Design review of a minibinder against a bacterial NAD-dependent epimerase/dehydratase

Target sequence: MRCVMIGGTGAVGHATVEALLQIPELDHLTLLVRRETGLADERVSEHVGDLRDSATYRHHLDDHDTAICTLGVGEPTKMAKDEFRRIDHDMPFAFATACREAGVEHFLLLGSVGASASSQSFFLRTKGELEEAITGLGF

Starting binder, 75 residues: RREFRATVRENGSVEVTVLGPERGDKDLPLLLPPPADRPPDDDVKISIDEVSENSVRVTVEFPDGSKKSVLIFYR

Modelled complex:
């Protein structure tokens, strides 16, 4: 398995990285990060950049079969709706789009229980809209 | 029609296997670690729901009642 991941420095993301490094089927893990993590493993490559713009990481997606997105905010109610949508919808969707174009076969999205595009909750509706948008990419 | 299997690993992560039409297994990456301060536990509740022809939602409920969900797209 050759895996590329965004959101690996968050709480769930960090735990996911640790779990991935324990499986023998992992051949390579590419981490897209805002800052260096200091992680040292022969199977890990880090690419530091501005993750808000997929042009900064698009060239690193080739030759991966699996992508993981664990982006998300911890306290969405303390954030402007536009900023929440950027982090929890626009950035994950741009990542998924770039992965699909690079030929990634498997895409894993950290979700939220109750996410639905028809939800009356802005937060759950935003996450549901993301899920529908990624479905439309046709992985 | 695809079939799915979910297993709890020793570290508490949930692994999902997508079974191909030819009875082959296709391992998916590890998806859902337990809450960070929790020891591994096989007393979790797992549900798998088809969302589309090539996607599933895996929901894990931990013993403390917290839930995690992953949407998996596969080919």
């Amino acid at each position: 398995m050759r895996c590329v991941m965004i959101g690996g420095t968050g709480a769930v993301g960090h735990a996911t990285v640790e779990a991935l490094l324990q499986i023998p089927e992992l051949d390579h893990l590419t981490l897209l990060v805002r800052r260096e993590t200091g992680l040292a493993d022969e199977r890990v490559s880090e690419h530091v950049g501005d993750l808000r713009d997929s042009a900064t990481y698009r060239h690193h997606l080739d030759d991966h079969d699996t992508a993981i997105c664990t982006l998300g905010v911890g306290e969405p109610t303390k954030m402007a709706k536009d900023e929440f949508r950027r982090i929890d919808h626009d950035m994950p969707f741009a990542f998924a789009t770039a992965c699909r174009e690079a030929g990634v076969e498997h895409f894993l999205l950290l979700g939220s229980v109750g996410a639905s595009a028809s939800s009356q909750s802005f937060f759950l509706r935003t996450k549901g809209e993301l899920e529908e948008a990624i479905t439309g990419l046709g992985f | 029609r695809r079939e799915f299997r979910a297993t709890v690993r020793e570290n508490g992560s949930v692994e999902v296997t997508v079974l191909g039409p030819e009875r082959g297994d296709k391992d998916l990456p590890l998806l859902l670690p337990p809450p960070a301060d929790r020891p591994p536990d096989d007393d979790v509740k797992i549900s798998i729901d088809e969302v589309s022809e090539n996607s599933v939602r895996v929901t894990v409920e931990f013993p403390d009642g917290s839930k995690k969900s992953v949407l998996i797209f596969y080919r």

In the starting model, the binder's last strand paired with the target strand and loop running from Phe107 to Gly111, beside target residues Glu131, Ile134, Thr135 and Phe139. A second binder segment, from Lys26 to Pro33, reached across target Met1, His106 and the helix carrying Ala15. All structures and binding effects described here were predicted by computer, and none was measured. Substitutions always refer to the binder, and each round was compared with the reference, the best design up to that point.

Round 1 combined p.Lys26Arg, p.Ile72Leu, p.Phe73Leu and p.Arg75Lys. On the target, Lys26 had hydrogen-bonded to His106, Ile72 had rested on Leu108, Phe73 had contacted Phe107, Ile134, Thr135 and Phe139, and Arg75 had lain against Glu105 and Phe139. The set was predicted to be neutral, and the reference stood. Binder Arg26 and Leu72 only brushed the target, but Leu73 kept the backbone bond and most of the packing, and Lys75 behaved like arginine. Conserving side-chain character apparently sufficed.

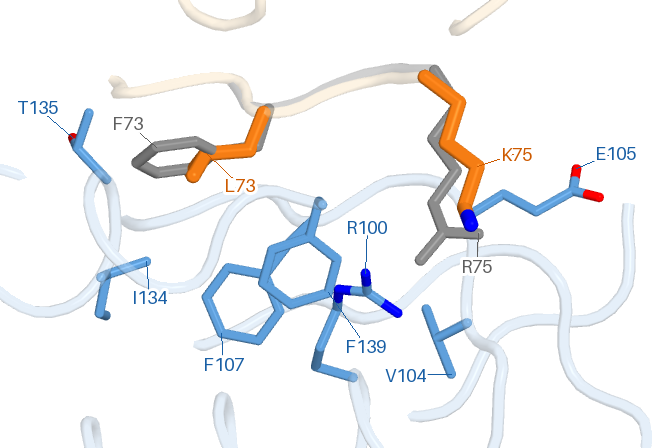
The p.Phe73Leu and p.Arg75Lys substitutions near target Arg100, Glu105, Phe107, Ile134 and Phe139, with old side chains gray, new ones orange and target residues blue. These views use one predicted model apiece and draw its polar contacts as dashes; the text follows the consensus of the predictions, so the two can differ.

Round 2 introduced p.Arg9Leu, p.Arg57Glu, p.Leu71Tyr and p.Tyr74Phe. Arg9 had touched target Ile23, Arg57 had formed a salt bridge with target Glu131, and Leu71 had leaned on that glutamate while bonding to the backbone of target Leu109. Tyr74 had made only marginal contact. The variant ranked far lower, and no reliable complex emerged. Placing an acid opposite target Glu131 and a bulky ring beside it could explain this, although neither change was tested alone.

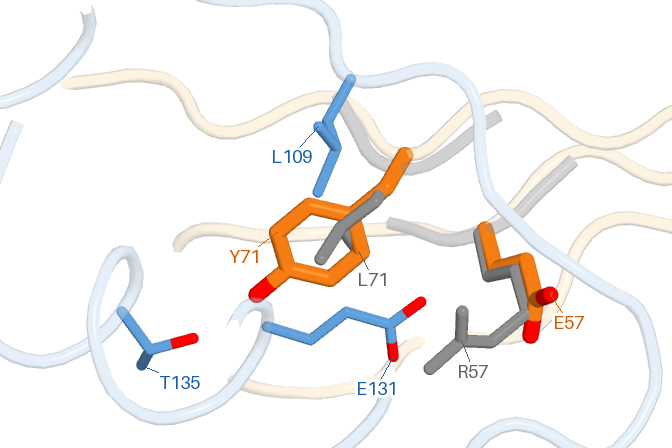
The p.Leu71Tyr and p.Arg57Glu substitutions, overlaid on the earlier pose beside target Leu109, Glu131 and Thr135.

Round 3 paired p.Ser52Asn, at a residue grazing target Thr135, with p.Phe73Leu in the patch around target Phe107. The prediction was essentially unchanged, so neither was adopted. Binder Asn52 stayed peripheral, while Leu73 reproduced the phenylalanine's contacts. This patch seemed to need a sizeable hydrophobic group, though not necessarily an aromatic one.

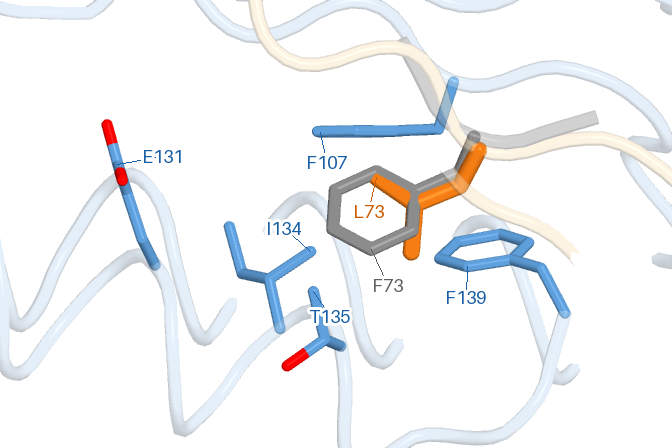
The p.Phe73Leu substitution among target Phe107, Ile134, Thr135 and Phe139.

Round 4 tested p.Lys26Glu, p.Ser69Gln and p.Val70Tyr. Lys26 had engaged target His106, Ser69 had paired with the backbone of target Gly111, and Val70 had lightly touched the target strand. These were predicted to be tolerated, without displacing the reference. Binder Glu26 lost steady contact, whereas Gln69 kept the pairing and reached target Val113, and Tyr70 met target Leu110. Gains and losses may have cancelled.

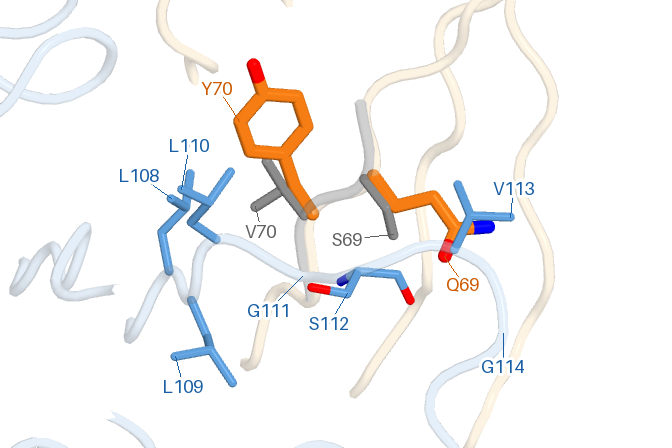
The p.Ser69Gln and p.Val70Tyr substitutions along target residues Leu108 to Gly114.

Round 5 brought p.Phe4Val, p.Asp25Arg, p.Pro29Ile and p.Leu31Val. Phe4 and Asp25 had lacked steady contacts, Pro29 had sat on target Met1, and Leu31 had skimmed target Thr16. The modelled interface improved, and this became the reference. The pose shifted: binder Ile29 met target Leu20, Val31 contacted target Ala15 and made a backbone hydrogen bond to Thr16, and Arg25 lay against target Glu25. Binder Asp27 also gained a backbone bond to target Thr66, while Val4 stayed clear of the target. Better seating on the helix was a plausible cause, but the credit belonged to the group.

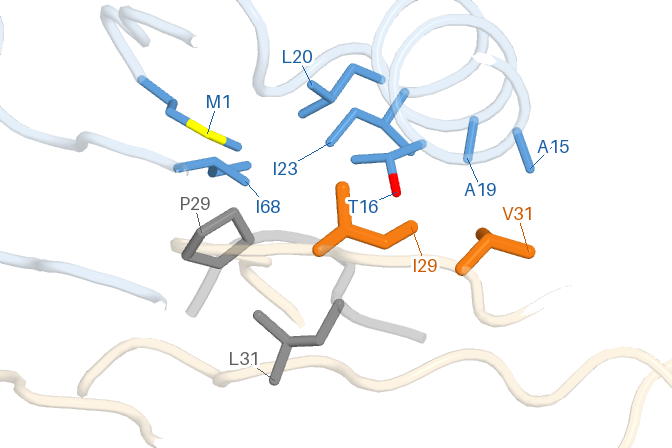
The p.Pro29Ile and p.Leu31Val substitutions near target Met1, Ala15, Thr16, Ala19 and Leu20.

Round 6 comprised p.Pro33Leu, p.Ser69Phe, p.Leu71Phe and p.Ile72Pro. Pro33 had covered target Ala11, Val12 and Ala15, while the other three belonged to the pairing strand, facing target Gly111, Leu109 and Leu108 respectively. The combination was predicted to be severely damaging and gave no dependable pose. Proline lacks an amide hydrogen and fits poorly within strands, so it may have distorted the pairing, though the new rings could also have crowded it.

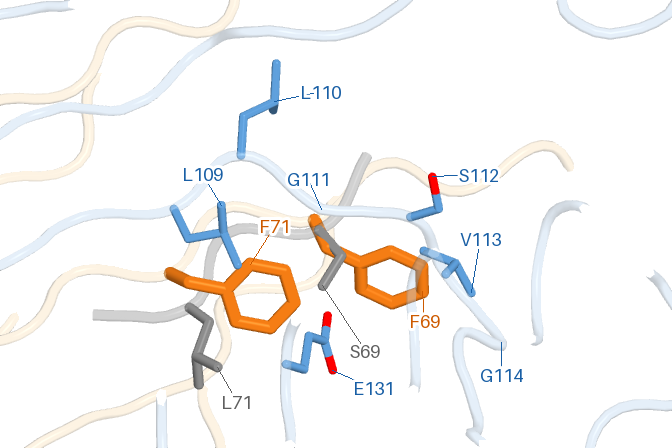
The p.Leu71Phe and p.Ser69Phe substitutions, overlaid on the earlier pose near target Leu109, Gly111, Val113 and Glu131.

Round 7 made p.Ile29Leu, p.Arg38Ala and p.Ser47Arg. Of the old residues, only Ile29 had a steady partner, target Leu20. The variant came out ahead in the prediction, and all three were carried forward. Binder Leu29 spread across target Ala19, Leu20 and Ile23, while the other two remained out of contact. Leucine branches farther from the backbone and probably fitted this hydrophobic surface better, although the distant changes may have contributed.

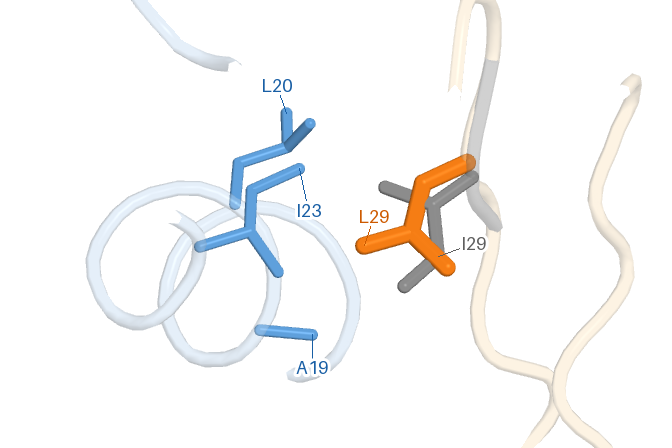
The p.Ile29Leu substitution against target Ala19, Leu20 and Ile23.

Round 8 coupled p.Leu29Pro, at that same helical patch, with p.Tyr74Phe, where tyrosine had grazed target Glu105 and His106. The modelled interface deteriorated sharply. Binder Phe74 gained packing on target His106, but Pro29 scarcely reached the helix, and binder Lys26 and Asp27 lost their backbone bonds to the target. Removing the leucine's hydrophobic coverage was the likelier cause.

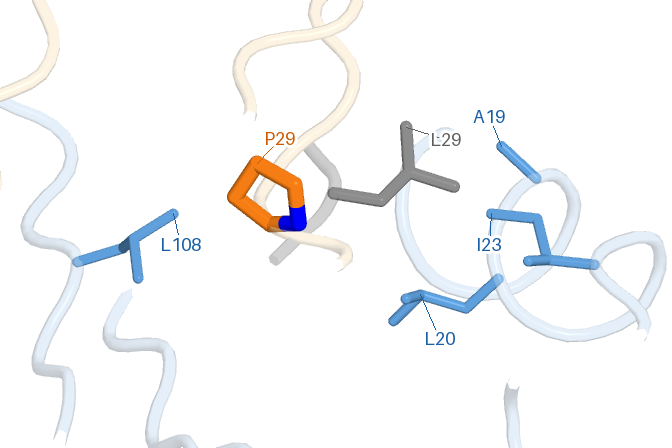
The p.Leu29Pro substitution near target Ala19, Leu20, Ile23 and Leu108.

Round 9 joined p.Pro21Phe, in a loop without steady target contact, to p.Leu71Arg, where leucine had rested on target Glu131. The pair was predicted to be deleterious. Binder Phe21 found no partner, and Arg71 kept the bond to target Leu109 while adding a salt bridge to Glu131. The contacts did not explain the decline. Possibly the new bridge failed to repay the cost of stripping water from a charged group, or the loop change affected the fold.

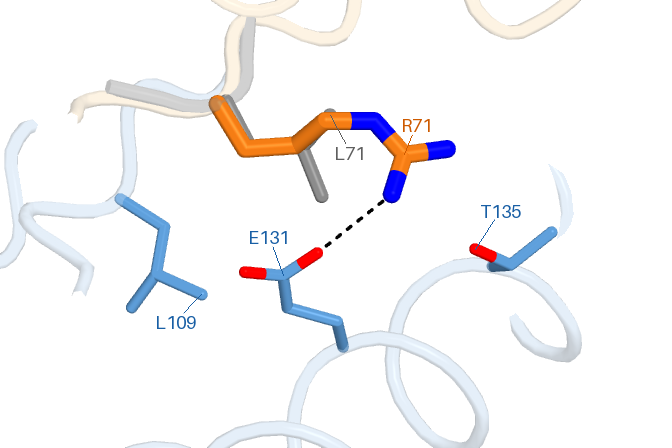
The p.Leu71Arg substitution beside target Leu109, Glu131 and Thr135.

In round 10, p.Leu71Arg came with p.Leu28Pro and p.Lys68Arg. Leu71 had faced target Glu131, Leu28 had contacted target Thr66, Ile68 and Leu108, and Lys68 had brushed target Val113. This design ranked lower. Binder Arg71 bonded to target Glu131 and Thr135, Arg68 reached target Val12, and Pro28 exchanged target Ile68 for Met1. Binder Lys26 also let go of target Ile23 and Glu25. The added polar bonds apparently could not make up for the loss of the two leucines.

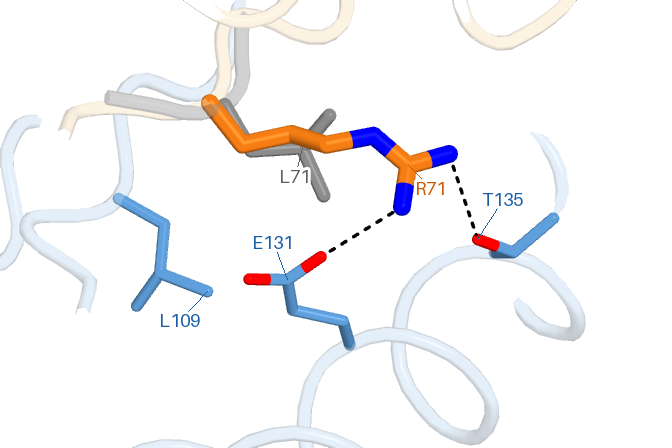
The p.Leu71Arg substitution with target Leu109, Glu131 and Thr135.

Round 11 involved p.Lys26Glu, p.Asp27Pro, p.Lys68Arg and p.Leu71Thr. Lys26 had touched target Ile23 and Glu25, Asp27 had bonded to target Thr66, Lys68 had been marginal, and Leu71 had lain against target Glu131. The result came out behind in the prediction. Binder Glu26 disengaged, Pro27 met target Met1, Arg68 met target Val12, and Thr71 hydrogen-bonded to target Glu131. Binder Leu28 and Leu29 also changed partners, so either that rearrangement or the smaller, polar residue at 71 might have been responsible.

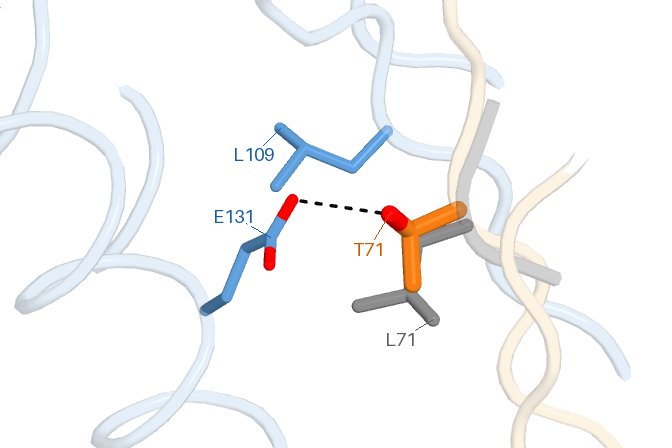
The p.Leu71Thr substitution next to target Leu109 and Glu131.

Round 12 applied p.Lys67Glu and p.Leu71Arg, at residues that had contacted target Val113 and Glu131 respectively. They were predicted to be strongly deleterious. Both contacts survived, and binder Arg71 again formed its salt bridge, but Phe73 lost target Phe139. Arginine may have disturbed the neighbouring hydrophobic patch, although the contacts hardly accounted for so large a drop.

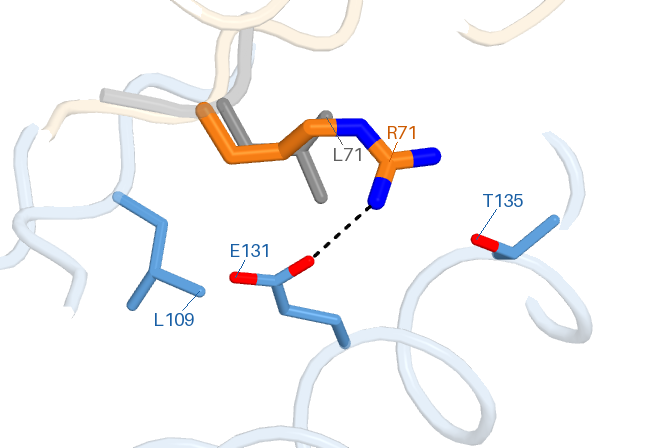
The p.Leu71Arg substitution facing target Leu109, Glu131 and Thr135.

Round 13 used p.Lys26Asn and p.Arg75His. Lys26 had lain along target Ile23 and Glu25, and Arg75 had contacted target Glu105 and Phe139 with a backbone bond to His106. The modelled interface deteriorated. Binder Asn26 only grazed the target, and His75 kept the bond but traded target Phe139 for packing on His106. Both substitutions shortened a long basic side chain, so lost reach or charge may have mattered.

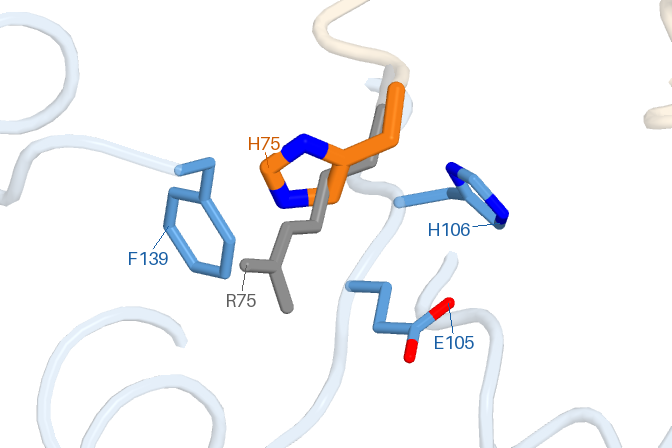
The p.Arg75His substitution near target Glu105, His106 and Phe139.

Round 14 consisted of p.Leu29Ala, p.Lys68Arg and p.Val70Ile. Leu29 had covered target Ala19, Leu20 and Ile23, Lys68 had skimmed target Val113, and Val70 had rested on target Leu108. Together they were predicted to be damaging. All three new residues made only glancing contact. As with proline, a short side chain at binder position 29 probably left the helical patch underfilled.

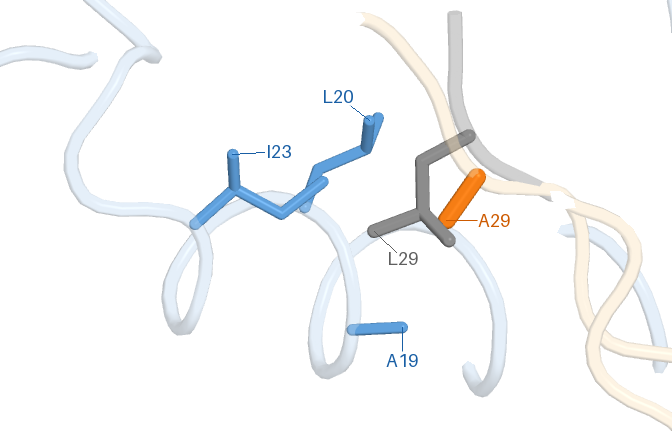
The p.Leu29Ala substitution opposite target Ala19, Leu20 and Ile23.

Round 15 grouped p.Gly24Asn, p.Arg57Tyr, p.Val70Asp and p.Leu71Val. Gly24 had been near target Glu25, Arg57 and Leu71 had both engaged target Glu131, and Val70 had touched target Leu108. The variant ranked much lower, with no trustworthy pose. Losing the salt bridge and placing an acid against a hydrophobic strand were both plausible causes.

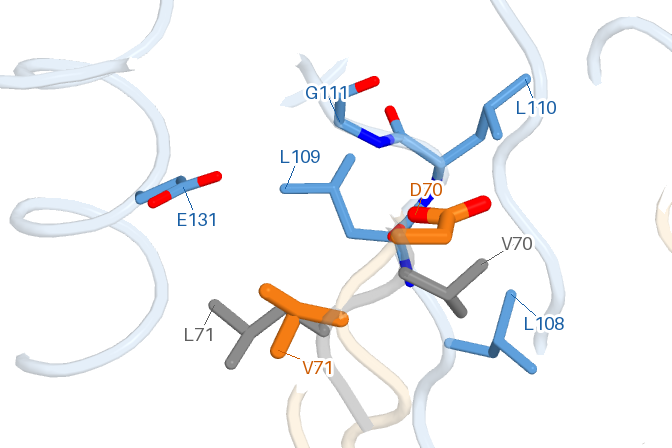
The p.Leu71Val and p.Val70Asp substitutions, overlaid on the earlier pose near target Leu108 to Gly111 and Glu131.

Round 16 carried p.Leu28Pro, p.Val31Ala, p.Lys67Arg and p.Leu71Arg. On the target, Leu28 had touched Thr66, Ile68 and Leu108, Val31 had met Ala15 and Thr16, Lys67 had met Val113, and Leu71 had met Glu131. This design came out far behind in the prediction. Binder Ala31 and Arg67 kept their contacts, and Arg71 again bonded to target Glu131 and Thr135. However, binder Pro28 exchanged target Ile68 for His106, and Leu32 lost target Val12. Thinner hydrophobic packing may have outweighed the polar gains.

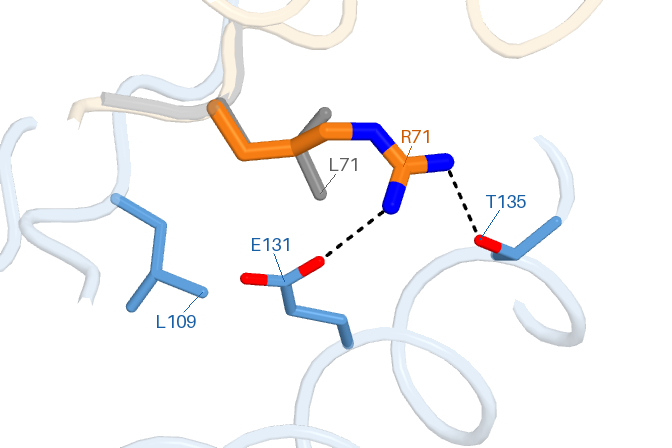
The p.Leu71Arg substitution alongside target Leu109, Glu131 and Thr135.

Round 17 tried p.Asp27Pro and p.Pro33Thr. Asp27 had made a backbone bond to target Thr66, and Pro33 had rested on target Ala11, Val12 and Ala15. The pair was predicted to be advantageous and became the reference. Binder Pro27 settled against target Glu25, Thr33 touched the helix only lightly, and Lys26 released target Ile23 and Glu25. These contacts offered no clear explanation. Proline may have stiffened the loop or removed an acid near target Glu25, but it had also appeared in the lower-ranked round 11 and was never isolated.

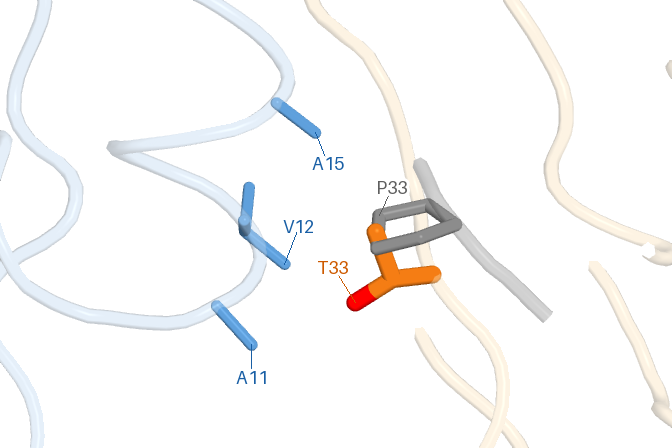
The p.Pro33Thr substitution beside target Ala11, Val12 and Ala15.

The round 17 design was the best overall, ranking far higher than the start with a confidently predicted interface. It carried p.Phe4Val, p.Asp25Arg, p.Asp27Pro, p.Pro29Leu, p.Leu31Val, p.Pro33Thr, p.Arg38Ala and p.Ser47Arg.

Final binder: RREVRATVRENGSVEVTVLGPERGRKPLLLVLTPPADAPPDDDVKIRIDEVSENSVRVTVEFPDGSKKSVLIFYR

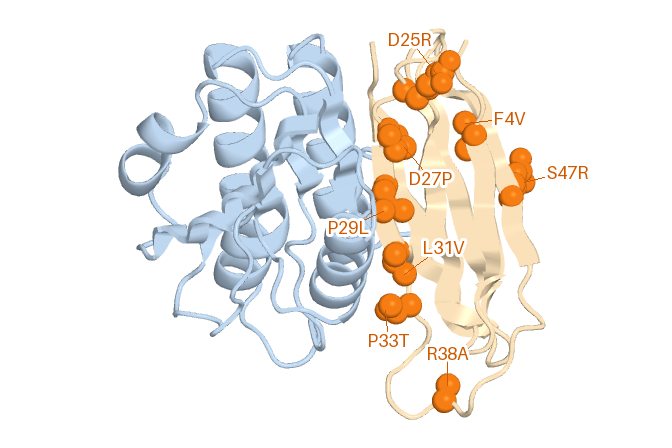
The final complex, with the target pale blue, the binder pale orange and side chains that differ from the start as orange spheres.

For this target, the predictions favored an intact binder strand, with positions 69, 71 and 73 pairing to the backbones of target Gly111, Leu109 and Phe107. Position 73 accepted phenylalanine or leucine against target Phe107, Ile134, Thr135 and Phe139. Leucine at 71 and arginine at 57 were the preferred partners for target Glu131. Every variant replacing either ranked lower, even when it added a salt bridge, although each also carried other substitutions. A long basic residue seemed to suit binder position 75.

On the helical side, the predictions favored binder Leu29 against target Ala19, Leu20 and Ile23, flanked by Leu28 on target Leu108 and Val31 on target Ala15 and Thr16. Binder Lys26, which ended in a salt bridge with target Asp65, and Pro27 belonged to the best loop, on weaker evidence. The features to avoid, all inferred from combined substitutions, were short side chains at binder position 29, proline at strand positions 28, 29 or 72, acids at 57, 67 or 70, and aromatic, polar or smaller replacements for Leu71.